The starting design was an 84-residue helical minibinder that lay with its second and third helices against the bacterial SsrA-binding protein, mostly near the target's N-terminus. The structures and binding effects described here all come from model predictions, and experiments might show something different.

Target sequence: MSTLNRQARFDYTILETLEAGLVLTGAEVKSIRAGQVSLQDAFVKVRDGEAWLMNCHIAPYSQAADQTYEPTRARKLLLSKKEITSLGHKLATEGLALVPLKIYFTRNRAKVELGLGRGKKKYDKRESIKKRETERETRRKIGKKI

Starting binder sequence: MSAKARAIIRSLRERYEEIAEDFEENYEGDADADDFKEQLRRLFREFDEVVESSGLSEEDIEAVERAYEAVLDEMQELEERYRR

Folding the sequences together gives this model.
């Protein structure tokens, strides 16, 4: 079973992907297997040599289990040190974002596919092109109604 | 996989292929790539409603999700081919 992050695929052009392990509690594993997980607005932060999955919502598995449980708690990603260093550099210097694309299980181990993406490409290109073609583009759009 | 799930996936593929074909035939610039992606966003919203109302099993829903993923891969690949 898997959970797909479609929003990310529309918001970013995915340049590279990689698989990471995901450190979870037993209750969180059960919640994910039950489909009670959301990747919308989740992202990866690299800090102090570690990679963290931020803002991933995993519902509590039992209503009575642990009232201090935080569904969006930061969760450690299992990646090699080399991978973390490389990703940290790309995130800091190339204006890229690292986002989860899907969560799944392989041999009872939680995995997440991460996408390194360039976001908001639409408005950046539109603004640049628009400055050079403003009047012609406007007239073409008005006369070309599709 | 159920016959219903197969029909949904087939319909999704056919609708995507029409949109992709029109995009390839009429591409003039970045605005067309943006429109292509918006059409696909709408298509997925339509199919979400179909899937939600269809009473599909968990296994069938996973099959539909795999089909969505394939379309998303193709969308990006096609967009990158035309957008520089």
């Amino acid at each position: 079973m898997s959970t797909l992050n479609r929003q990310a695929r529309f918001d970013y052009t995915i340049l590279e992907t990689l698989e990471a392990g995901l450190v979870l509690t037993g209750a969180e594993v059960k919640s994910i297997r039950a489909g009670q997980v959301s990747l919308q607005d989740a992202f990866v932060k690299v800090r102090d040599g570690e990679a963290w999955l931020m803002n991933c919502h995993i519902a509590p598995y039992s209503q009575a289990a642990d009232q201090t449980y935080e569904p969006t708690r930061a969760r450690k990603l299992l990646l090699s040190k080399k991978e973390i260093t490389s990703l940290g550099h790309k995130l800091a210097t190339e204006g890229l974002a690292l986002v989860p694309l899907k969560i799944y299980f392989t041999r009872n181990r939680a995995k997440v596919e991460l996408g390194l993406g360039r976001g908001k490409k639409k408005y950046d290109k539109r603004e640049s092109i628009k400055k050079r073609e403003t009047e012609r583009e406007t007239r073409r759009k008005i006369g070309k109604k599709i | 996989m159920s016959a219903k799930a197969r029909a949904i996936i087939r319909s999704l593929r056919e609708r995507y292929e029409e949109i992709a074909e029109d995009f390839e035939e009429n591409y003039e610039g970045d605005a067309d790539a943006d429109d292509f992606k918006e059409q696909l966003r709408r298509l997925f919203r339509e199919f979400d409603e179909v899937v939600e109302s269809s009473g599909l099993s968990e296994e069938d829903i996973e099959a539909v999700e795999r089909a969505y993923e394939a379309v998303l891969d193709e969308m990006q690949e096609l967009e990158e081919r035309y957008r520089r």

The target's Phe10 sat among binder residues Leu40, Arg41, Phe44, Leu72 and Met75, with Lys37 hydrogen bonding to its backbone. Nearby, target Arg6 lay against the binder's Phe44, Tyr68 and Leu72 and formed a salt bridge with Asp48. Along binder helix 3, Glu69 paired with target Lys102 and Asp73 with target Arg9, while Glu62, Gln76 and Glu80 reached the target's strands at Met1, Ile14 and Thr13, respectively.

The first variant, E69D in helix 3, had weaker predicted binding. Glu69 had rested against target Leu4 and Lys102 while making its salt bridge. Aspartate keeps the charge but is one methylene shorter, so it may have fallen short of those partners. The variant could not be placed reliably, and the starting design was kept.

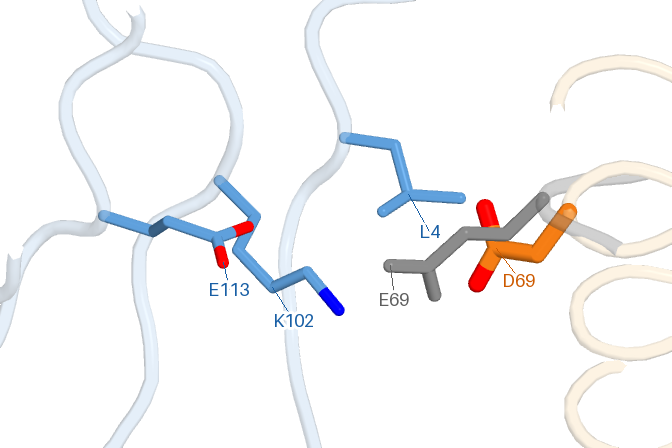
E69D beside target Leu4, Lys102 and Glu113, with the old side chain in gray, the new one in orange and target residues in blue. Here and below, any dashes link polar atoms that lie close in one sampled model; only those that persist from model to model count as bonds in the text.

R41K, in helix 2, strengthened predicted binding and became the best design so far. Lysine lay against target Phe10 as arginine had, while the binder's Gln76 lost its packing against target Ile14. These contacts did not explain the gain.

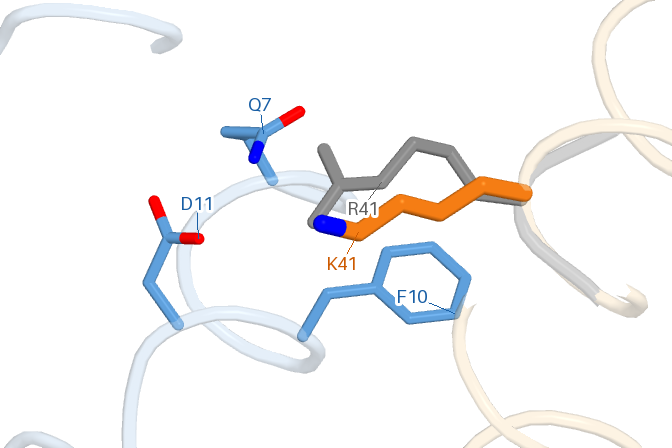
R41K near target Gln7, Phe10 and Asp11, with the old binder laid onto the new pose.

Adding I61K and E65L in helix 3 had a large positive predicted effect, and both were carried forward. Position 61 made no lasting target contact before or after. Glu65 had only grazed target Ser2 and Leu4, whereas leucine packed against both. The binder's Glu62 also gained hydrogen bonds to Ser2, including its backbone, although Lys37 lost its bond to the target's Phe10 backbone. A hydrophobic partner for Leu4 seemed a plausible source of the gain, but neither mutation was tested alone.

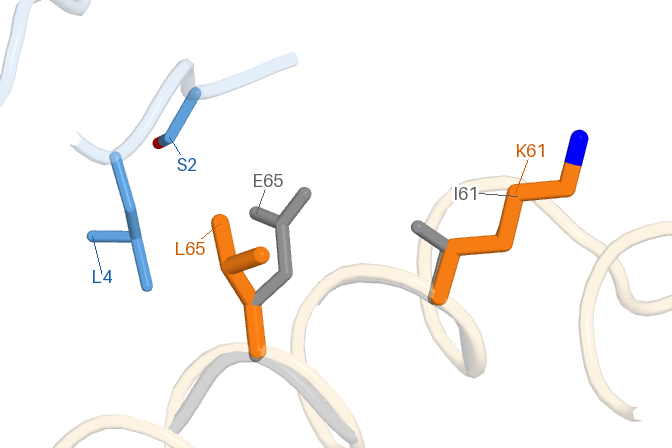
E65L and I61K with target Ser2 and Leu4, the old binder laid onto the new pose.

E80M left predicted binding about the same and was not kept. Late in helix 3, Glu80 had both touched and hydrogen bonded to target Thr13, and methionine retained only the packing. Either that bond mattered little, or gains elsewhere, including a salt bridge from binder Asp35 to target Arg136, offset it.

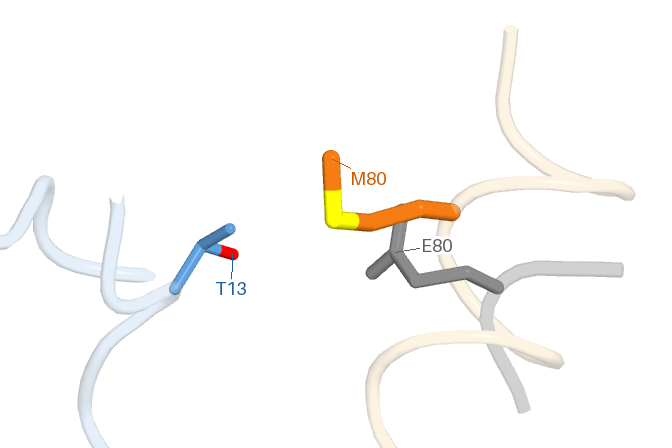
E80M beside target Thr13.

With Y68N, predicted binding was much weaker. The tyrosine on helix 3 had lain against target Arg6; asparagine instead hydrogen bonded to it and touched Leu4. The binder shifted, gaining contacts with target Tyr123 and Arg136 but pulling its Leu72 away from Phe10. The large aromatic side chain may have helped hold the central interface in register.

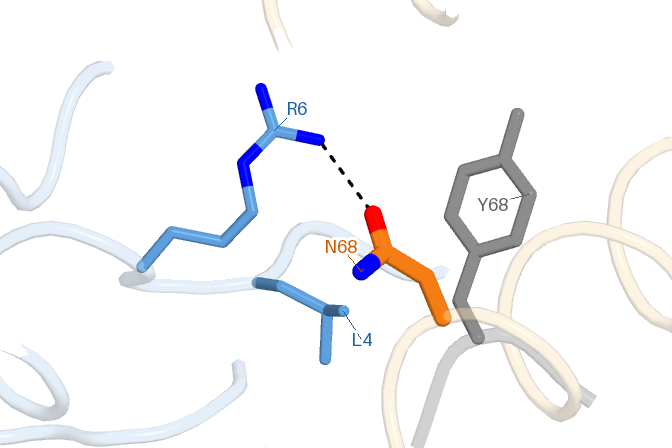
Y68N with target Leu4 and Arg6.

The pair L40F and Q76L had a strongly negative predicted effect. Leu40 on helix 2 had bordered target Phe10, while Gln76 on helix 3 had touched Thr13 and hydrogen bonded to the Ile14 backbone. Phenylalanine might crowd Phe10, and a leucine side chain cannot make that bond, but no dependable pose emerged and the two effects could not be separated.

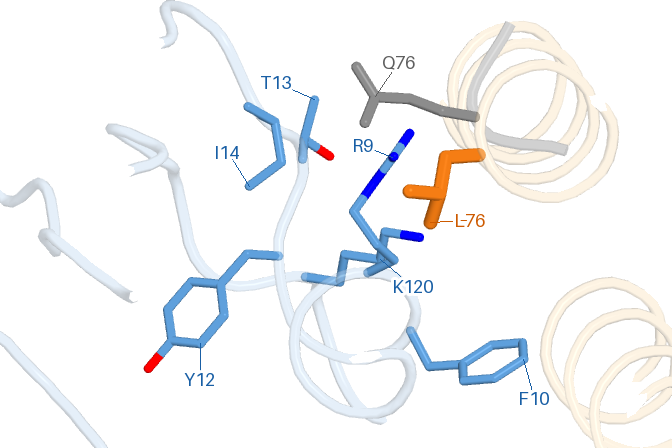
Q76L near target Phe10, Thr13 and Ile14, with the variant laid onto the earlier design's pose.

D32S, in helix 2, was predicted to be neutral and was set aside. Aspartate had only brushed target Arg136, and serine found no regular partner, so there was probably little to lose. New contacts from binder Ala31 and Asp34 to target Tyr123 brought no evident benefit.

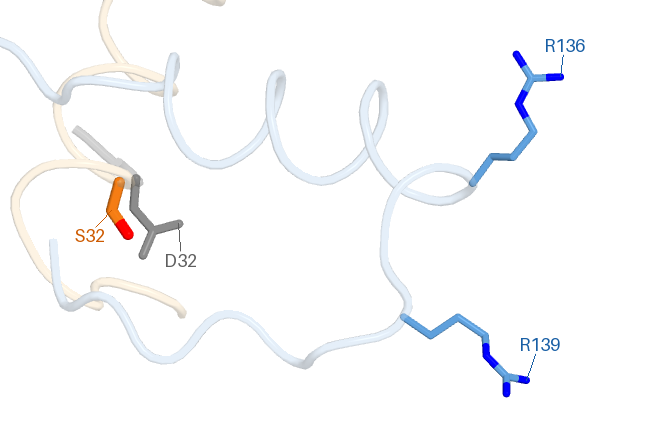
D32S with target Arg136 and Arg139.

One turn along, D35R also made little difference to predicted binding and was not retained. It replaced an aspartate at the fringe of target Arg136 with a positive charge close to Arg132, and the pose shifted. Tolerance of this charge reversal suggested a loosely held edge of the interface.

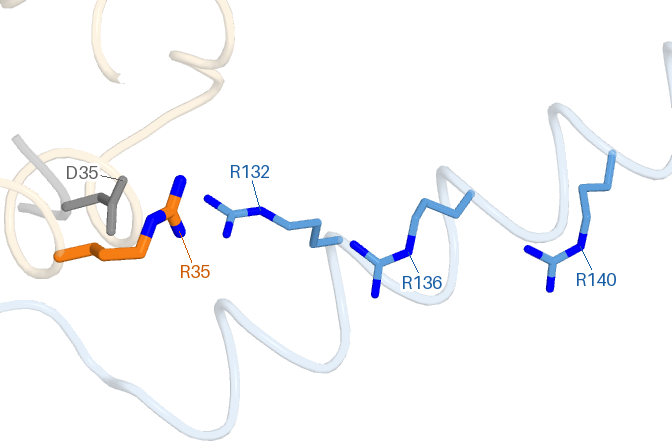
D35R with target Arg132, Arg136 and Arg140.

E69Y made predicted binding far weaker. Tyrosine removed a possible repulsion from target Glu113, but also the charge that paired with Lys102, and the binder's placement became uncertain. Taken with E69D, this suggested that the site beside target Leu4 and Lys102 needed both the charge and the length of glutamate.

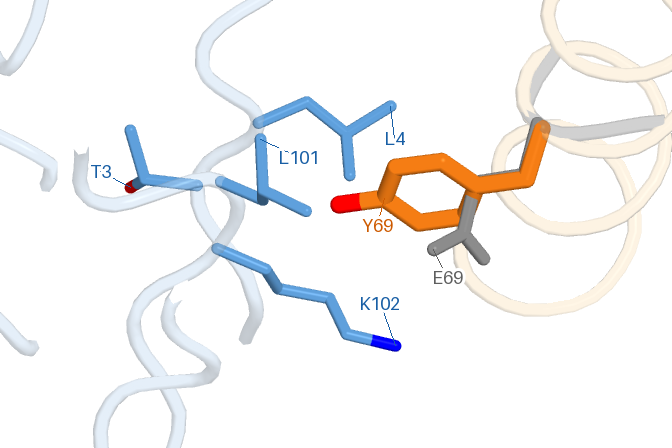
E69Y near target Thr3, Leu4, Leu101 and Lys102, with the variant laid onto the earlier design's pose.

For M75E, in helix 3, the predicted effect was negative. Methionine had helped enclose target Phe10, whereas glutamate gave up that contact and scarcely reached Lys120. The backbone of binder Leu72 also lost its hydrogen bond to target Arg9. A carboxylate was presumably a poor substitute for a nonpolar surface beside the ring.

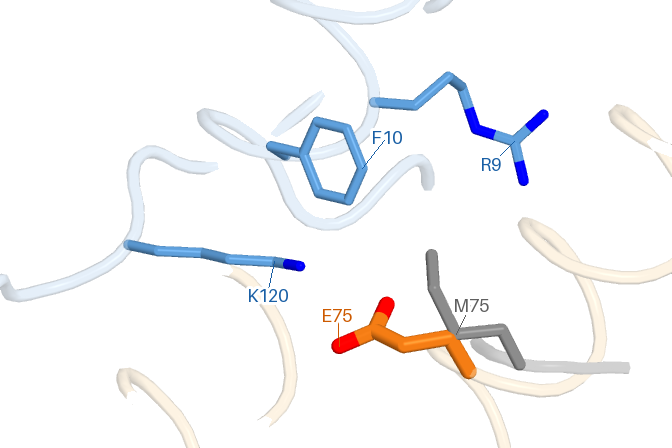
M75E among target Arg9, Phe10 and Lys120.

Combining F44D and Q76T weakened predicted binding sharply. Phe44 on helix 2 had spanned target Arg6 and Phe10, and aspartate would put a small charged group in that packed spot. Threonine might also be too short to reach the target's Ile14 backbone as Gln76 had. With two changes and no trustworthy pose, neither could be singled out.

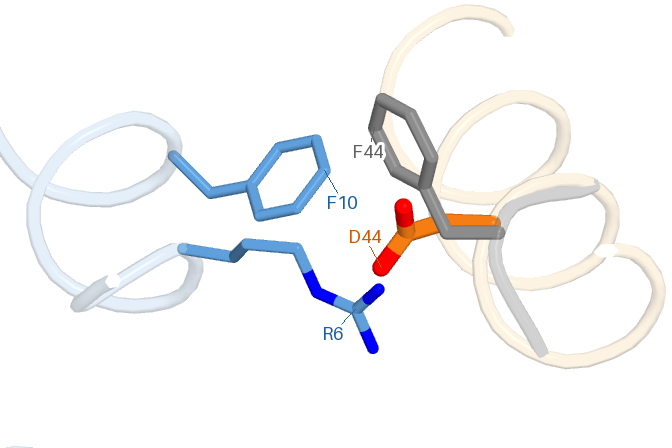
F44D near target Arg6 and Phe10, with the variant laid onto the earlier design's pose.

The variant carrying Y68F and E79N, both in helix 3, was predicted to bind much more weakly. Without the hydroxyl, residue 68 went from packing against target Arg6 to merely skimming it and Leu4. Asn79 lost the salt bridge that glutamate had made with target Lys120. Either loss could have been responsible, and a restored bond from binder Lys37 to the target's Phe10 backbone did not compensate.

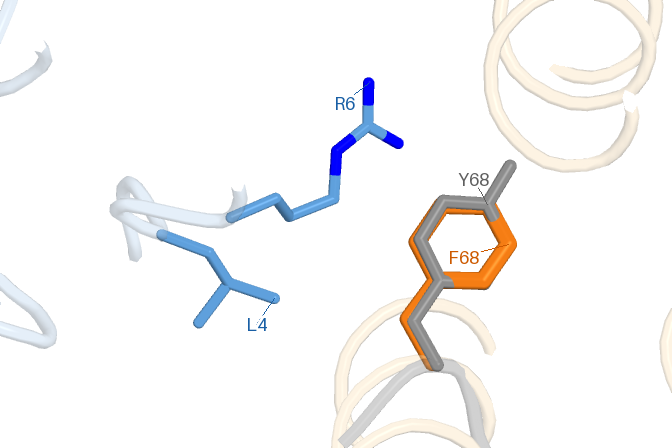
Y68F with target Leu4 and Arg6.

K37H, in helix 2, had a positive predicted effect and joined the best design so far. Histidine contacted target Phe10, as lysine had. Its ring may fit an aromatic neighbour better, or shedding a positive charge may help near this basic surface, but the contacts themselves showed no clear cause.

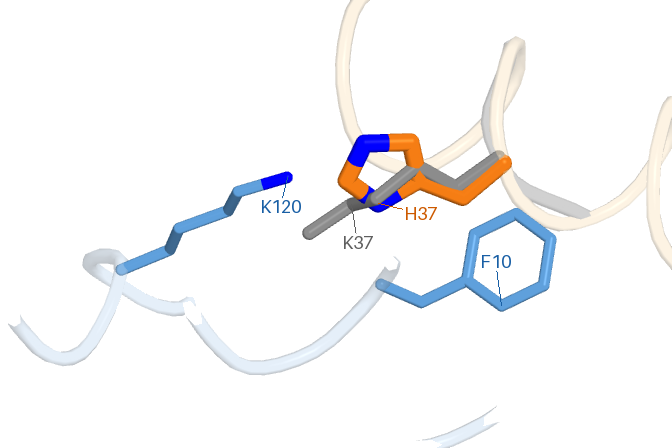
K37H near target Phe10 and Lys120, with the old binder laid onto the new pose.

On that background, Y68D gave weaker predicted binding. Aspartate traded the tyrosine's packing against target Arg6 for a salt bridge, and also touched Leu4. The binder shifted, so that its Glu62 lost the hydrogen bonds to target Ser2 and its Leu72 left Phe10. As with asparagine, a new polar bond apparently could not make up for the disturbed seating.

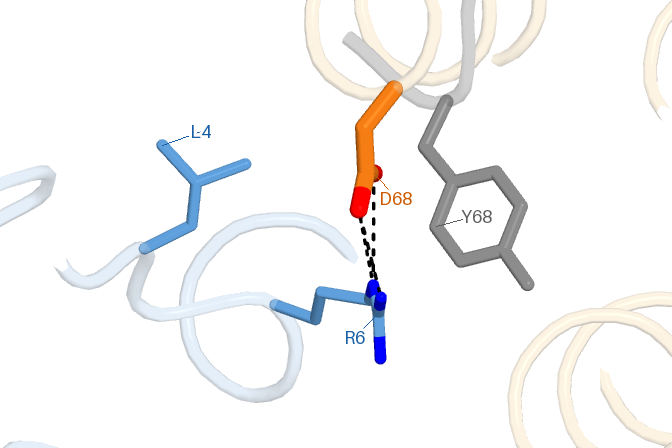
Y68D with target Leu4 and Arg6.

Predicted binding was essentially unchanged by L65V, so leucine stayed. The smaller valine lost contact with target Ser2 but still lay against Leu4, suggesting that hydrophobic contact with Leu4 was the more useful part of this position's role.

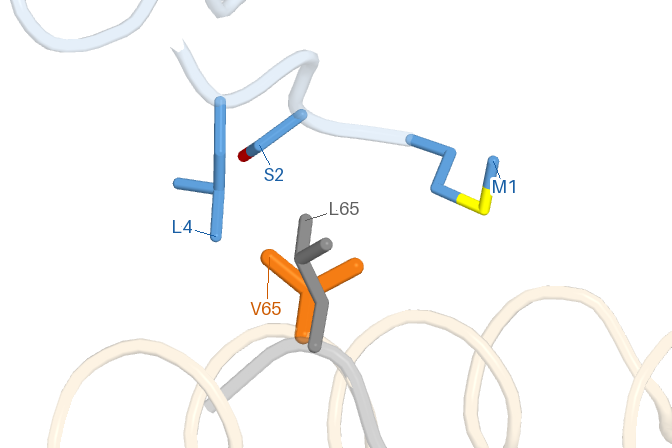
L65V beside target Met1, Ser2 and Leu4.

A31E, in helix 2, had no appreciable predicted effect and was not adopted. Alanine already touched Tyr123 in a target loop, and glutamate added a hydrogen bond to it. At the rim of an interface, such a bond may do little more than replace one with water.

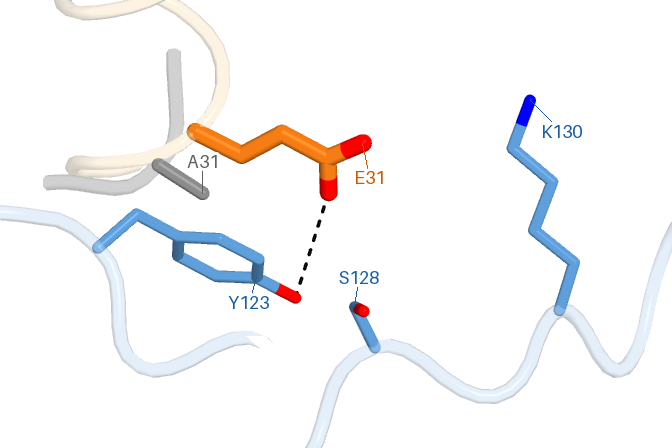
A31E with target Tyr123, Ser128 and Lys130.

The best design overall carried K37H, R41K, I61K and E65L. Its predicted binding was far stronger than that of the starting design, and its interface was modelled with confidence.

Final binder sequence: MSAKARAIIRSLRERYEEIAEDFEENYEGDADADDFHEQLKRLFREFDEVVESSGLSEEDKEAVLRAYEAVLDEMQELEERYRR

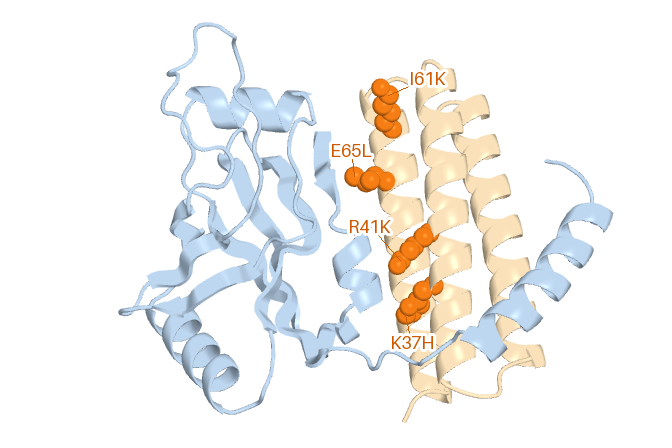
The whole final complex, with the target in pale blue, the binder in pale orange and the side chains changed by K37H, R41K, I61K and E65L as orange spheres.

For this target, the predictions favored a binder that enclosed Phe10 with the nonpolar side chains of Leu40, Phe44, Leu72 and Met75, with His37 and Lys41 alongside. They favored tyrosine at binder position 68 against target Arg6, and glutamate at 69 reaching target Lys102. Leucine or valine at 65 served about equally against target Leu4, both in the company of binder Lys61. Around this core, the best design kept Asp48, Asp73 and Glu79 opposite target Arg6, Arg9 and Lys120, and Glu62 and Gln76 bonded to the target's strand backbones, although none of these five was tested alone.

The predictions argued against small polar residues at binder position 68, a shorter acid or an aromatic ring at 69, and acidic replacements in the nonpolar wall around target Phe10. The substitutions tried at peripheral binder positions 31, 32, 35 and 80 changed little, so preserving the central packing was favored over adding polar contacts at the edges.